Designing a minibinder for a histidine kinase domain

The target is a signal transduction histidine kinase dimerisation/phosphoacceptor domain-containing protein from a Gemmatimonadaceae bacterium.

Target sequence: MDQSSNRAKLAEVRHTLNNPLTALLTEAQLLQLEELPDEQKQSVDRIVELCRRTIDAVKQLDNILLTE

Starting binder: SKEDAEFIAKVLEAIEEGESLEEQVEILKEGGQEGRQALLDYALEMEENNPISLLIPPAIAILLVAVISGDEDSEEFKEMYEKVTSLLSEALQ

This is the structural model for those sequences.
Amino acid sequence: MDQSSNRAKLAEVRHTLNNPLTALLTEAQLLQLEELPDEQKQSVDRIVELCRRTIDAVKQLDNILLTE
Amino acid sequence: SKEDAEFIAKVLEAIEEGESLEEQVEILKEGGQEGRQALLDYALEMEENNPISLLIPPAIAILLVAVISGDEDSEEFKEMYEKVTSLLSEALQ
């Protein structure tokens, strides 16, 4: 019966990452409001995209385990 | 490029070895703007389909934000990074 152990481990991973990733997204969005050189502005926009994709990917990991 | 790939490999190795946020930020600074752009491209193109590939992009994101914001000494950023790298260390076992 490894499903309940894997579910608990996945829930721990998601819980552990969700708050840091949300805080990181907020920090990146605050950087978007600063006066940065154009190249850094473009990088920050792409970092915001990366944060959003990662948050979504962590949520989808939970879905993979639920299909068992 | 070959130089970009070698830089990315160096960063990934340091992440997997559990180097501190401050040490990793120094590595990212040594790579220059070109290296950091290549690292960002790598993270955005990574297929997140296993525990390792789910944890590498957030580690890279934390490092890149720390470089731009100058927050490598921030306890908040250190805690974020340690949480990600601790999970990565467990996944590598």

All structures, and all verdicts on whether binding rises, falls or holds, are computed rather than measured.

Q: Does mutating binder Leu40 to Phe improve affinity?

A: No, predicted affinity drops sharply. Leu40 packs against target Ser43, Arg46 and Ile47, whereas the variant has no reliable bound structure. A rigid aromatic ring may not fit there. The starting design remains the current lead.

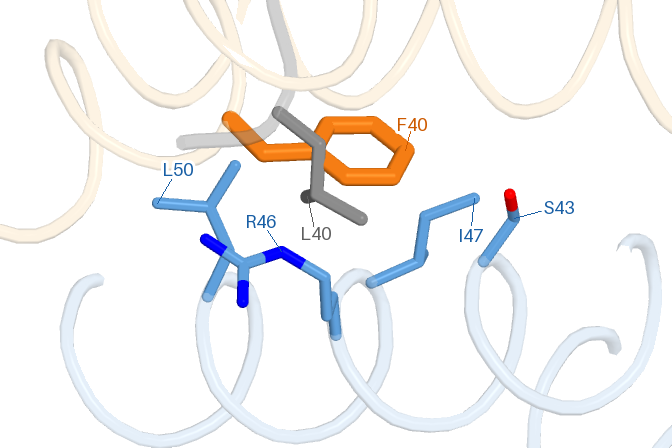
Leu40 to Phe beside target Ser43, Arg46, Ile47 and Leu50, with the old side chain gray, the new one orange and target residues blue. Each close-up shows one of several predicted models, with close polar atoms joined by dashes; the text counts only contacts that most of the models share.

Q: If the binder takes Gln33 to Asn, Pro58 to His and Val65 to Tyr, does binding suffer?

A: Yes, predicted binding suffers badly. Originally, Gln33 touches target Glu39, Pro58 meets target Leu21 and Thr54, and Val65 meets target Leu24. The variant cannot be placed confidently. Larger rings may crowd the interface, but no single mutation can be blamed.

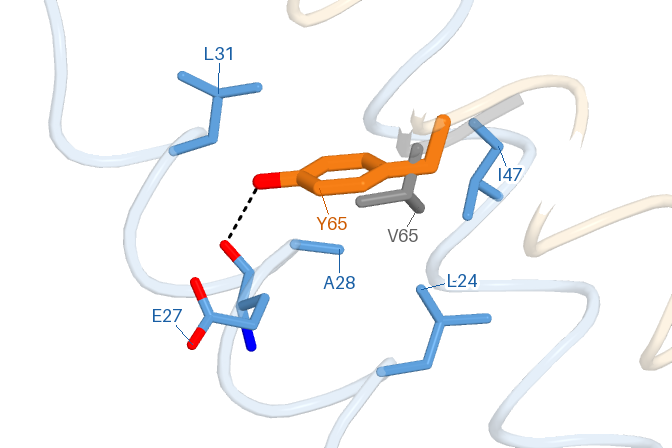
Val65 to Tyr near target Leu24, Glu27 and Leu31.

Q: After Pro51 to Leu, how well does the binder bind?

A: Much better, by prediction. Pro51, in binder helix 4, has no lasting target contact, while leucine reaches target Val13. The added hydrophobic packing plausibly explains the gain, and this variant becomes the current lead.

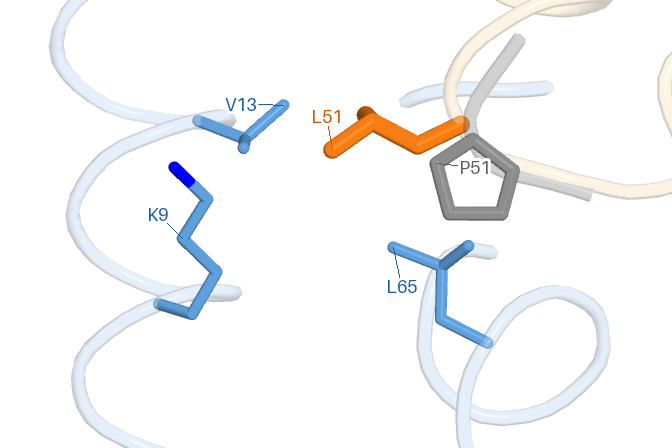
Pro51 to Leu near target Lys9, Val13 and Leu65.

Q: Do binder mutations Ala61 to Leu and Ile68 to Leu improve affinity?

A: No, computed affinity falls steeply. Ala61 grazes target Leu24, Ile47, Leu50 and Cys51, and Ile68 packs against target Leu31 and Val44. No convincing complex emerges for the variant. Crowding at 61 or altered shape at 68 could be responsible.

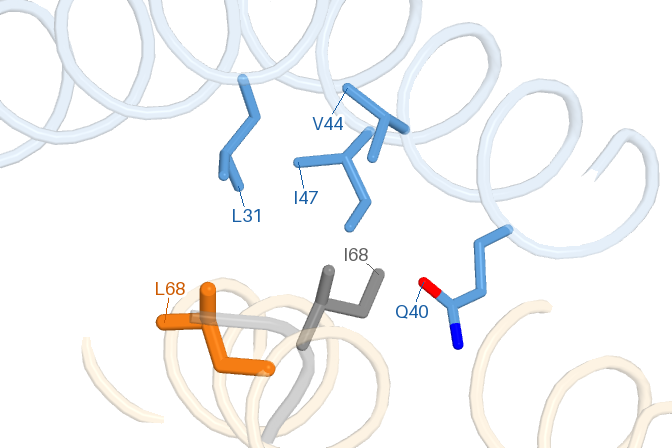
Ile68 to Leu near target Leu31, Val44 and Ile47.

Q: With binder Pro58 to Arg and Leu87 to Trp, would binding suffer?

A: Yes, severely, according to the model, which finds no dependable docking. Pro58 normally sits against target Leu21 and Thr54, and Leu87 against target Val13, Thr16 and Leu17. These largely nonpolar patches may reject the charge, the bulk or both.

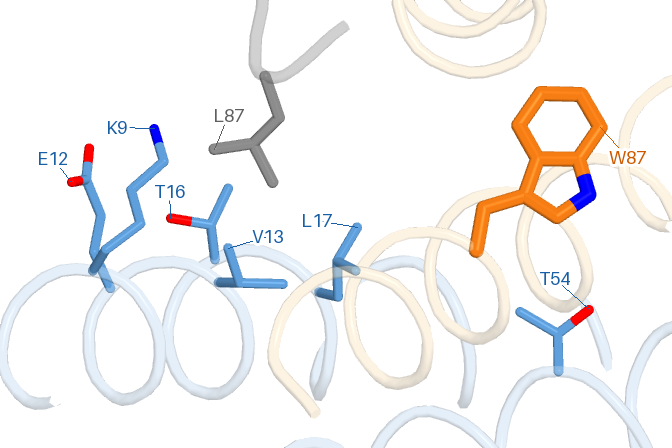
Leu87 to Trp, laid onto the earlier design's pose, near target Val13, Thr16 and Leu17.

Q: After Leu55 to Glu and Leu87 to Tyr, how does the binder fare?

A: It is expected to bind far less well. Both leucines contact target Leu17, and the variant's placement is uncertain. Burying polar groups against that hydrophobic side chain is likely costly.

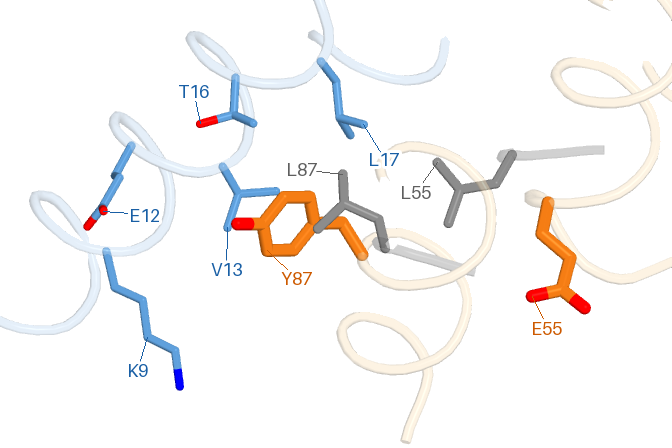
Leu87 to Tyr and Leu55 to Glu near target Val13, Thr16 and Leu17.

Q: Do binder mutations Leu44 to Glu and Asn50 to Ser raise affinity?

A: Yes, predicted affinity improves. Leu44 packs against target Arg46, Glu49 and Leu50. Glu44 keeps only the Arg46 packing but adds a salt bridge to it, retaining the backbone hydrogen bond to target Arg53. Binder Gln37 also gains a hydrogen bond to Arg46, while loop position 50 stays peripheral. Charge pairing is the likelier cause, though neither mutation is tested alone. Both enter the current lead.

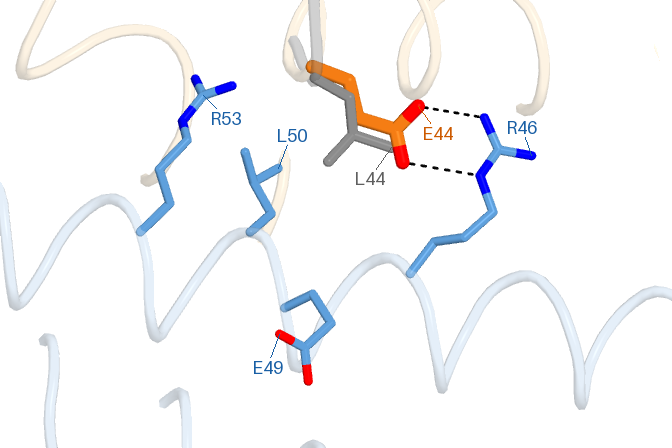
Leu44 to Glu near target Arg46, Glu49, Leu50 and Arg53.

Q: If the binder takes Asp41 to Tyr, Ser69 to Met and Lys83 to Trp, does binding suffer?

A: Yes, predicted binding weakens greatly. Tyr41 gives up the salt bridge to target Arg46, and Met69 touches target Leu31 as serine does. Position 83 shifts from target Pro20 to Thr16, and binder Pro58 loses target Leu21. The missing charge pair may contribute.

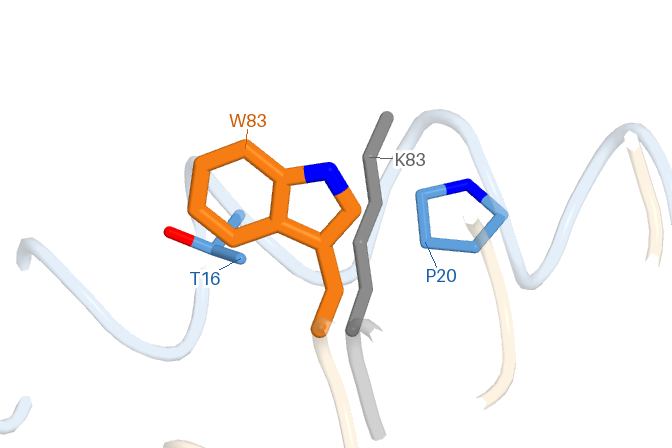
Lys83 to Trp near target Thr16 and Pro20.

Q: After Glu47 to Pro and Ile68 to Leu, how well does the binder bind?

A: Far less well, the model predicts. Loop position 47 has no stable target contact either way. Leu68 loses isoleucine's packing on target Leu31 and only brushes Val44. Binder Leu51 and Leu54 also lose target Val13 and Val58, respectively, suggesting that either mutation may shift helix 4.

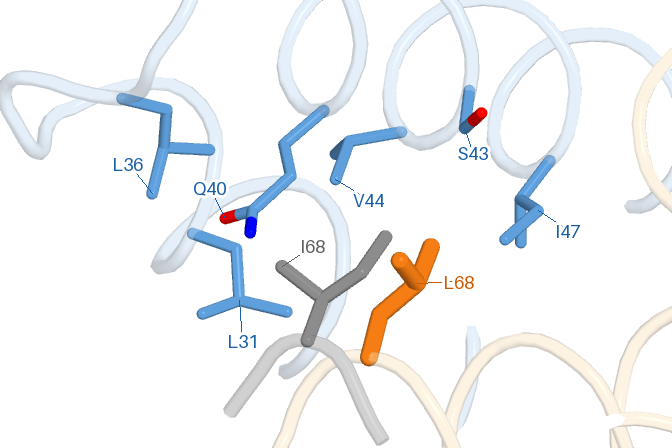
Ile68 to Leu near target Leu31, Gln40, Val44 and Ile47.

Q: Do binder mutations Glu48 to Leu, Ile68 to Leu and Lys83 to Thr improve affinity?

A: No, expected affinity drops heavily. In the current lead, Glu48 forms a salt bridge with target Arg53, Ile68 meets target Leu31 and Val44, and Lys83 touches target Pro20. The variant has no trustworthy bound arrangement. Leu68 recurs in poor variants, hinting that isoleucine's shape matters, but it never appears alone.

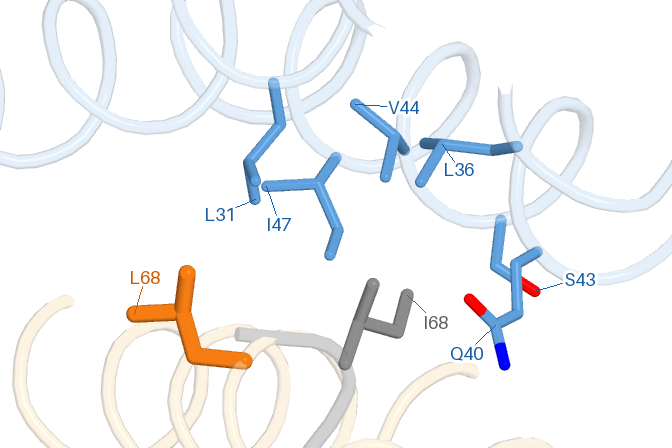
Ile68 to Leu with target Leu31, Leu36, Val44 and Ile47.

Q: With binder Gln37 to Glu, Leu54 to Ile and Asp71 to Lys, would binding suffer?

A: No, it is predicted to improve. Glu37 trades hydrogen bonds to target Ser43 and Arg46 for a salt bridge with Arg46, despite lying near target Glu39. Ile54 keeps target Ala57 and exchanges Val58 for Ile64. Lys71 pairs with target Glu27, where aspartate has no steady contact, and binder Val65 gains packing on Glu27. The credit cannot be divided, and all three join the current lead.

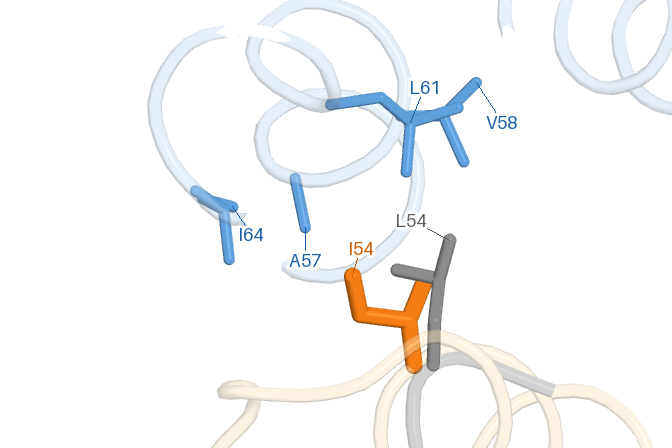
Leu54 to Ile near target Ala57, Val58, Leu61 and Ile64.

Q: After Pro58 to Met and Leu64 to Ile, how does the binder fare?

A: It is predicted to bind less well. Met58 keeps target Leu21 and gains Leu17 and Pro20, but leaves Thr54, which binder Glu48 picks up. Position 64 still meets target Ile47. Binder Glu37 loses its salt bridge to target Arg46, and binder Glu44 and Ile54 lose some packing, perhaps outweighing the gains.

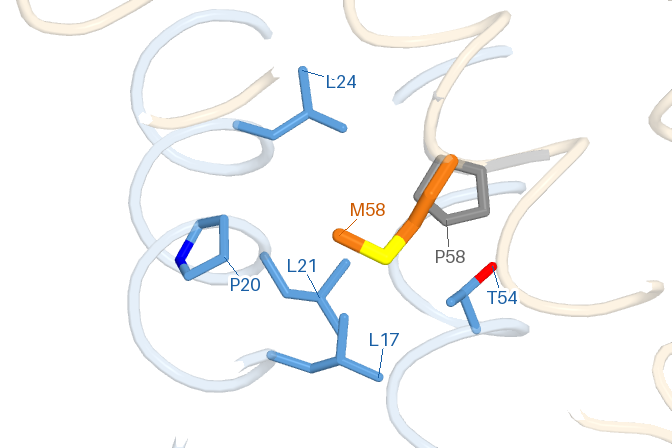
Pro58 to Met near target Leu17, Pro20, Leu21 and Thr54.

Q: Do binder mutations Asp41 to His, Pro57 to Trp and Glu76 to Asp raise affinity?

A: No, modelled affinity falls sharply. Trp57 extends from target Leu50 to Arg53 and Thr54, and Asp76 avoids glutamate's like-charge encounter with target Glu27. However, His41 loses the salt bridge to target Arg46, while binder Ala43 loses its backbone hydrogen bond to target Arg53 and binder Glu48 its packing there. Disturbing both arginines probably costs more than is gained.

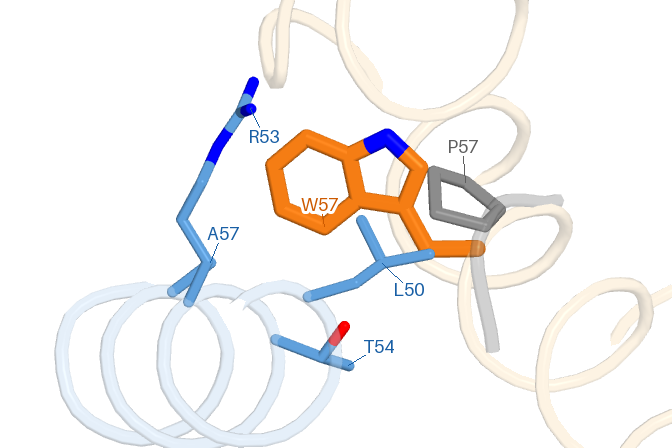
Pro57 to Trp near target Leu50, Arg53 and Thr54.

Q: If the binder takes Gln33 to Met and Lys71 to Glu, does binding suffer?

A: No, predicted binding holds about steady, and the current lead stays. Met33 touches target Glu39 as glutamine does. Glu71 replaces the salt bridge to target Glu27 with a like-charge pairing. The contacts do not explain this tolerance, though that bridge may simply matter little.

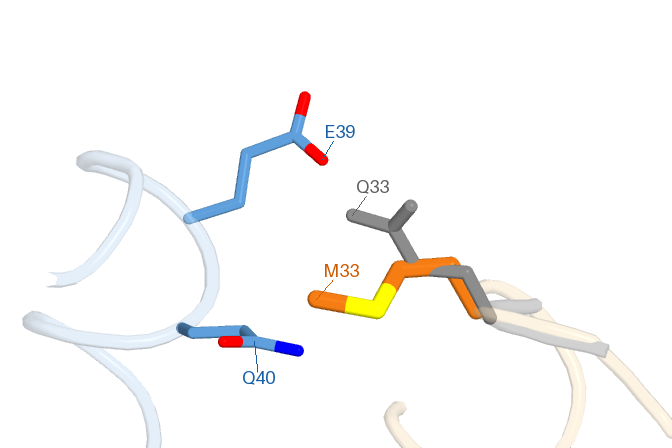
Gln33 to Met near target Glu39 and Gln40.

Q: After Ala61 to Val and Val65 to Asp, how well does the binder bind?

A: Far less well, by prediction. Val61 packs more closely than alanine against target Leu24 and Leu50, but Asp65 only skims target Leu24, Glu27 and Ile47, which Val65 packs against. Binder Glu37 also loses its bridge to target Arg46. A carboxylate plausibly clashes with this hydrophobic patch and its neighboring glutamate.

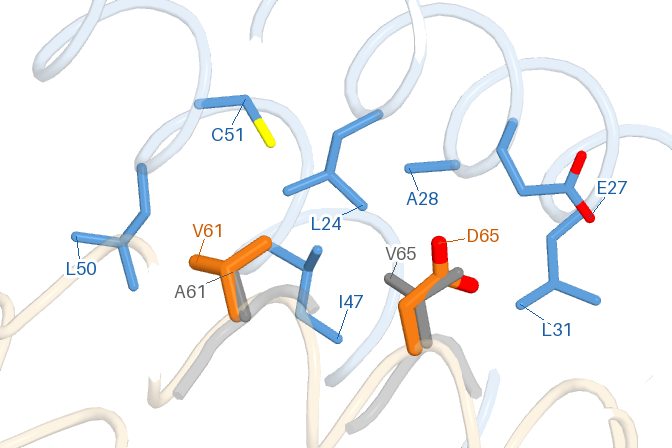
Val65 to Asp and Ala61 to Val near target Leu24, Glu27, Ile47 and Leu50.

Q: Do binder mutations Glu44 to Lys and Leu51 to His improve affinity?

A: No, predicted affinity drops steeply. Lys44 loses the salt bridge to target Arg46 and the backbone hydrogen bond to target Arg53, and His51 loses target Val13. Binder Glu47 gains a bridge to Arg53, but binder Glu37 loses its bridge to Arg46. Charge repulsion and lost packing likely both contribute.

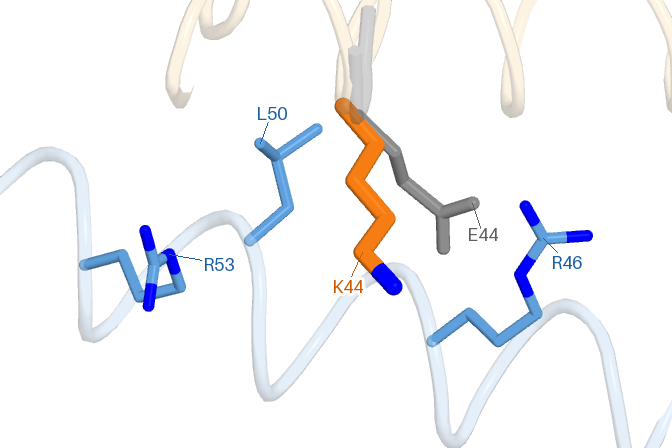
Glu44 to Lys near target Arg46, Leu50 and Arg53.

The best design carries Gln37 to Glu, Leu44 to Glu, Asn50 to Ser, Pro51 to Leu, Leu54 to Ile and Asp71 to Lys. It is predicted to bind far better than the start, with a confidently modelled interface.

Final binder: SKEDAEFIAKVLEAIEEGESLEEQVEILKEGGQEGREALLDYAEEMEENSLISILIPPAIAILLVAVISGKEDSEEFKEMYEKVTSLLSEALQ

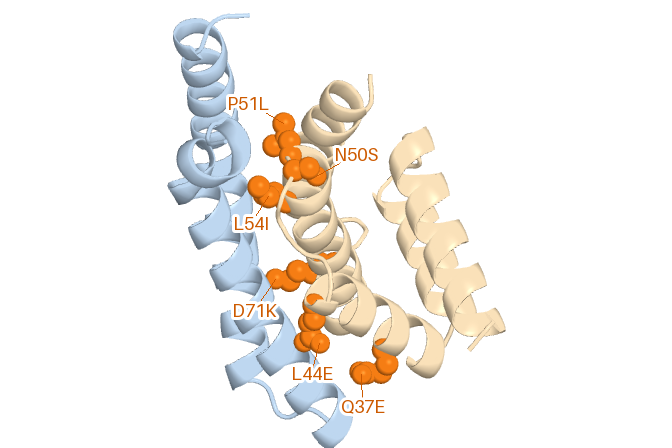
The final complex, with the target pale blue, the binder pale orange and side chains that differ from the start as orange spheres.

The predictions favor acidic residues at binder positions 37, 41 and 44 around target Arg46, with Glu48 and nearby backbone groups holding target Arg53. They also favor aliphatic packing: binder Leu51, Leu55 and Leu87 against target Val13 and Leu17, binder Leu40, Leu64 and Val65 around target Ile47, and binder Ile68 against target Leu31 and Val44. The best design keeps compact residues at binder Pro57, Pro58 and Ala61, while positions 33 and 71 appear more forgiving.

The predictions disfavor aromatic bulk at these snug sites, charges on hydrophobic patches and removing acids near the target's arginines. Only Leu40 to Phe and Pro51 to Leu are tested singly, so the other preferences are less certain.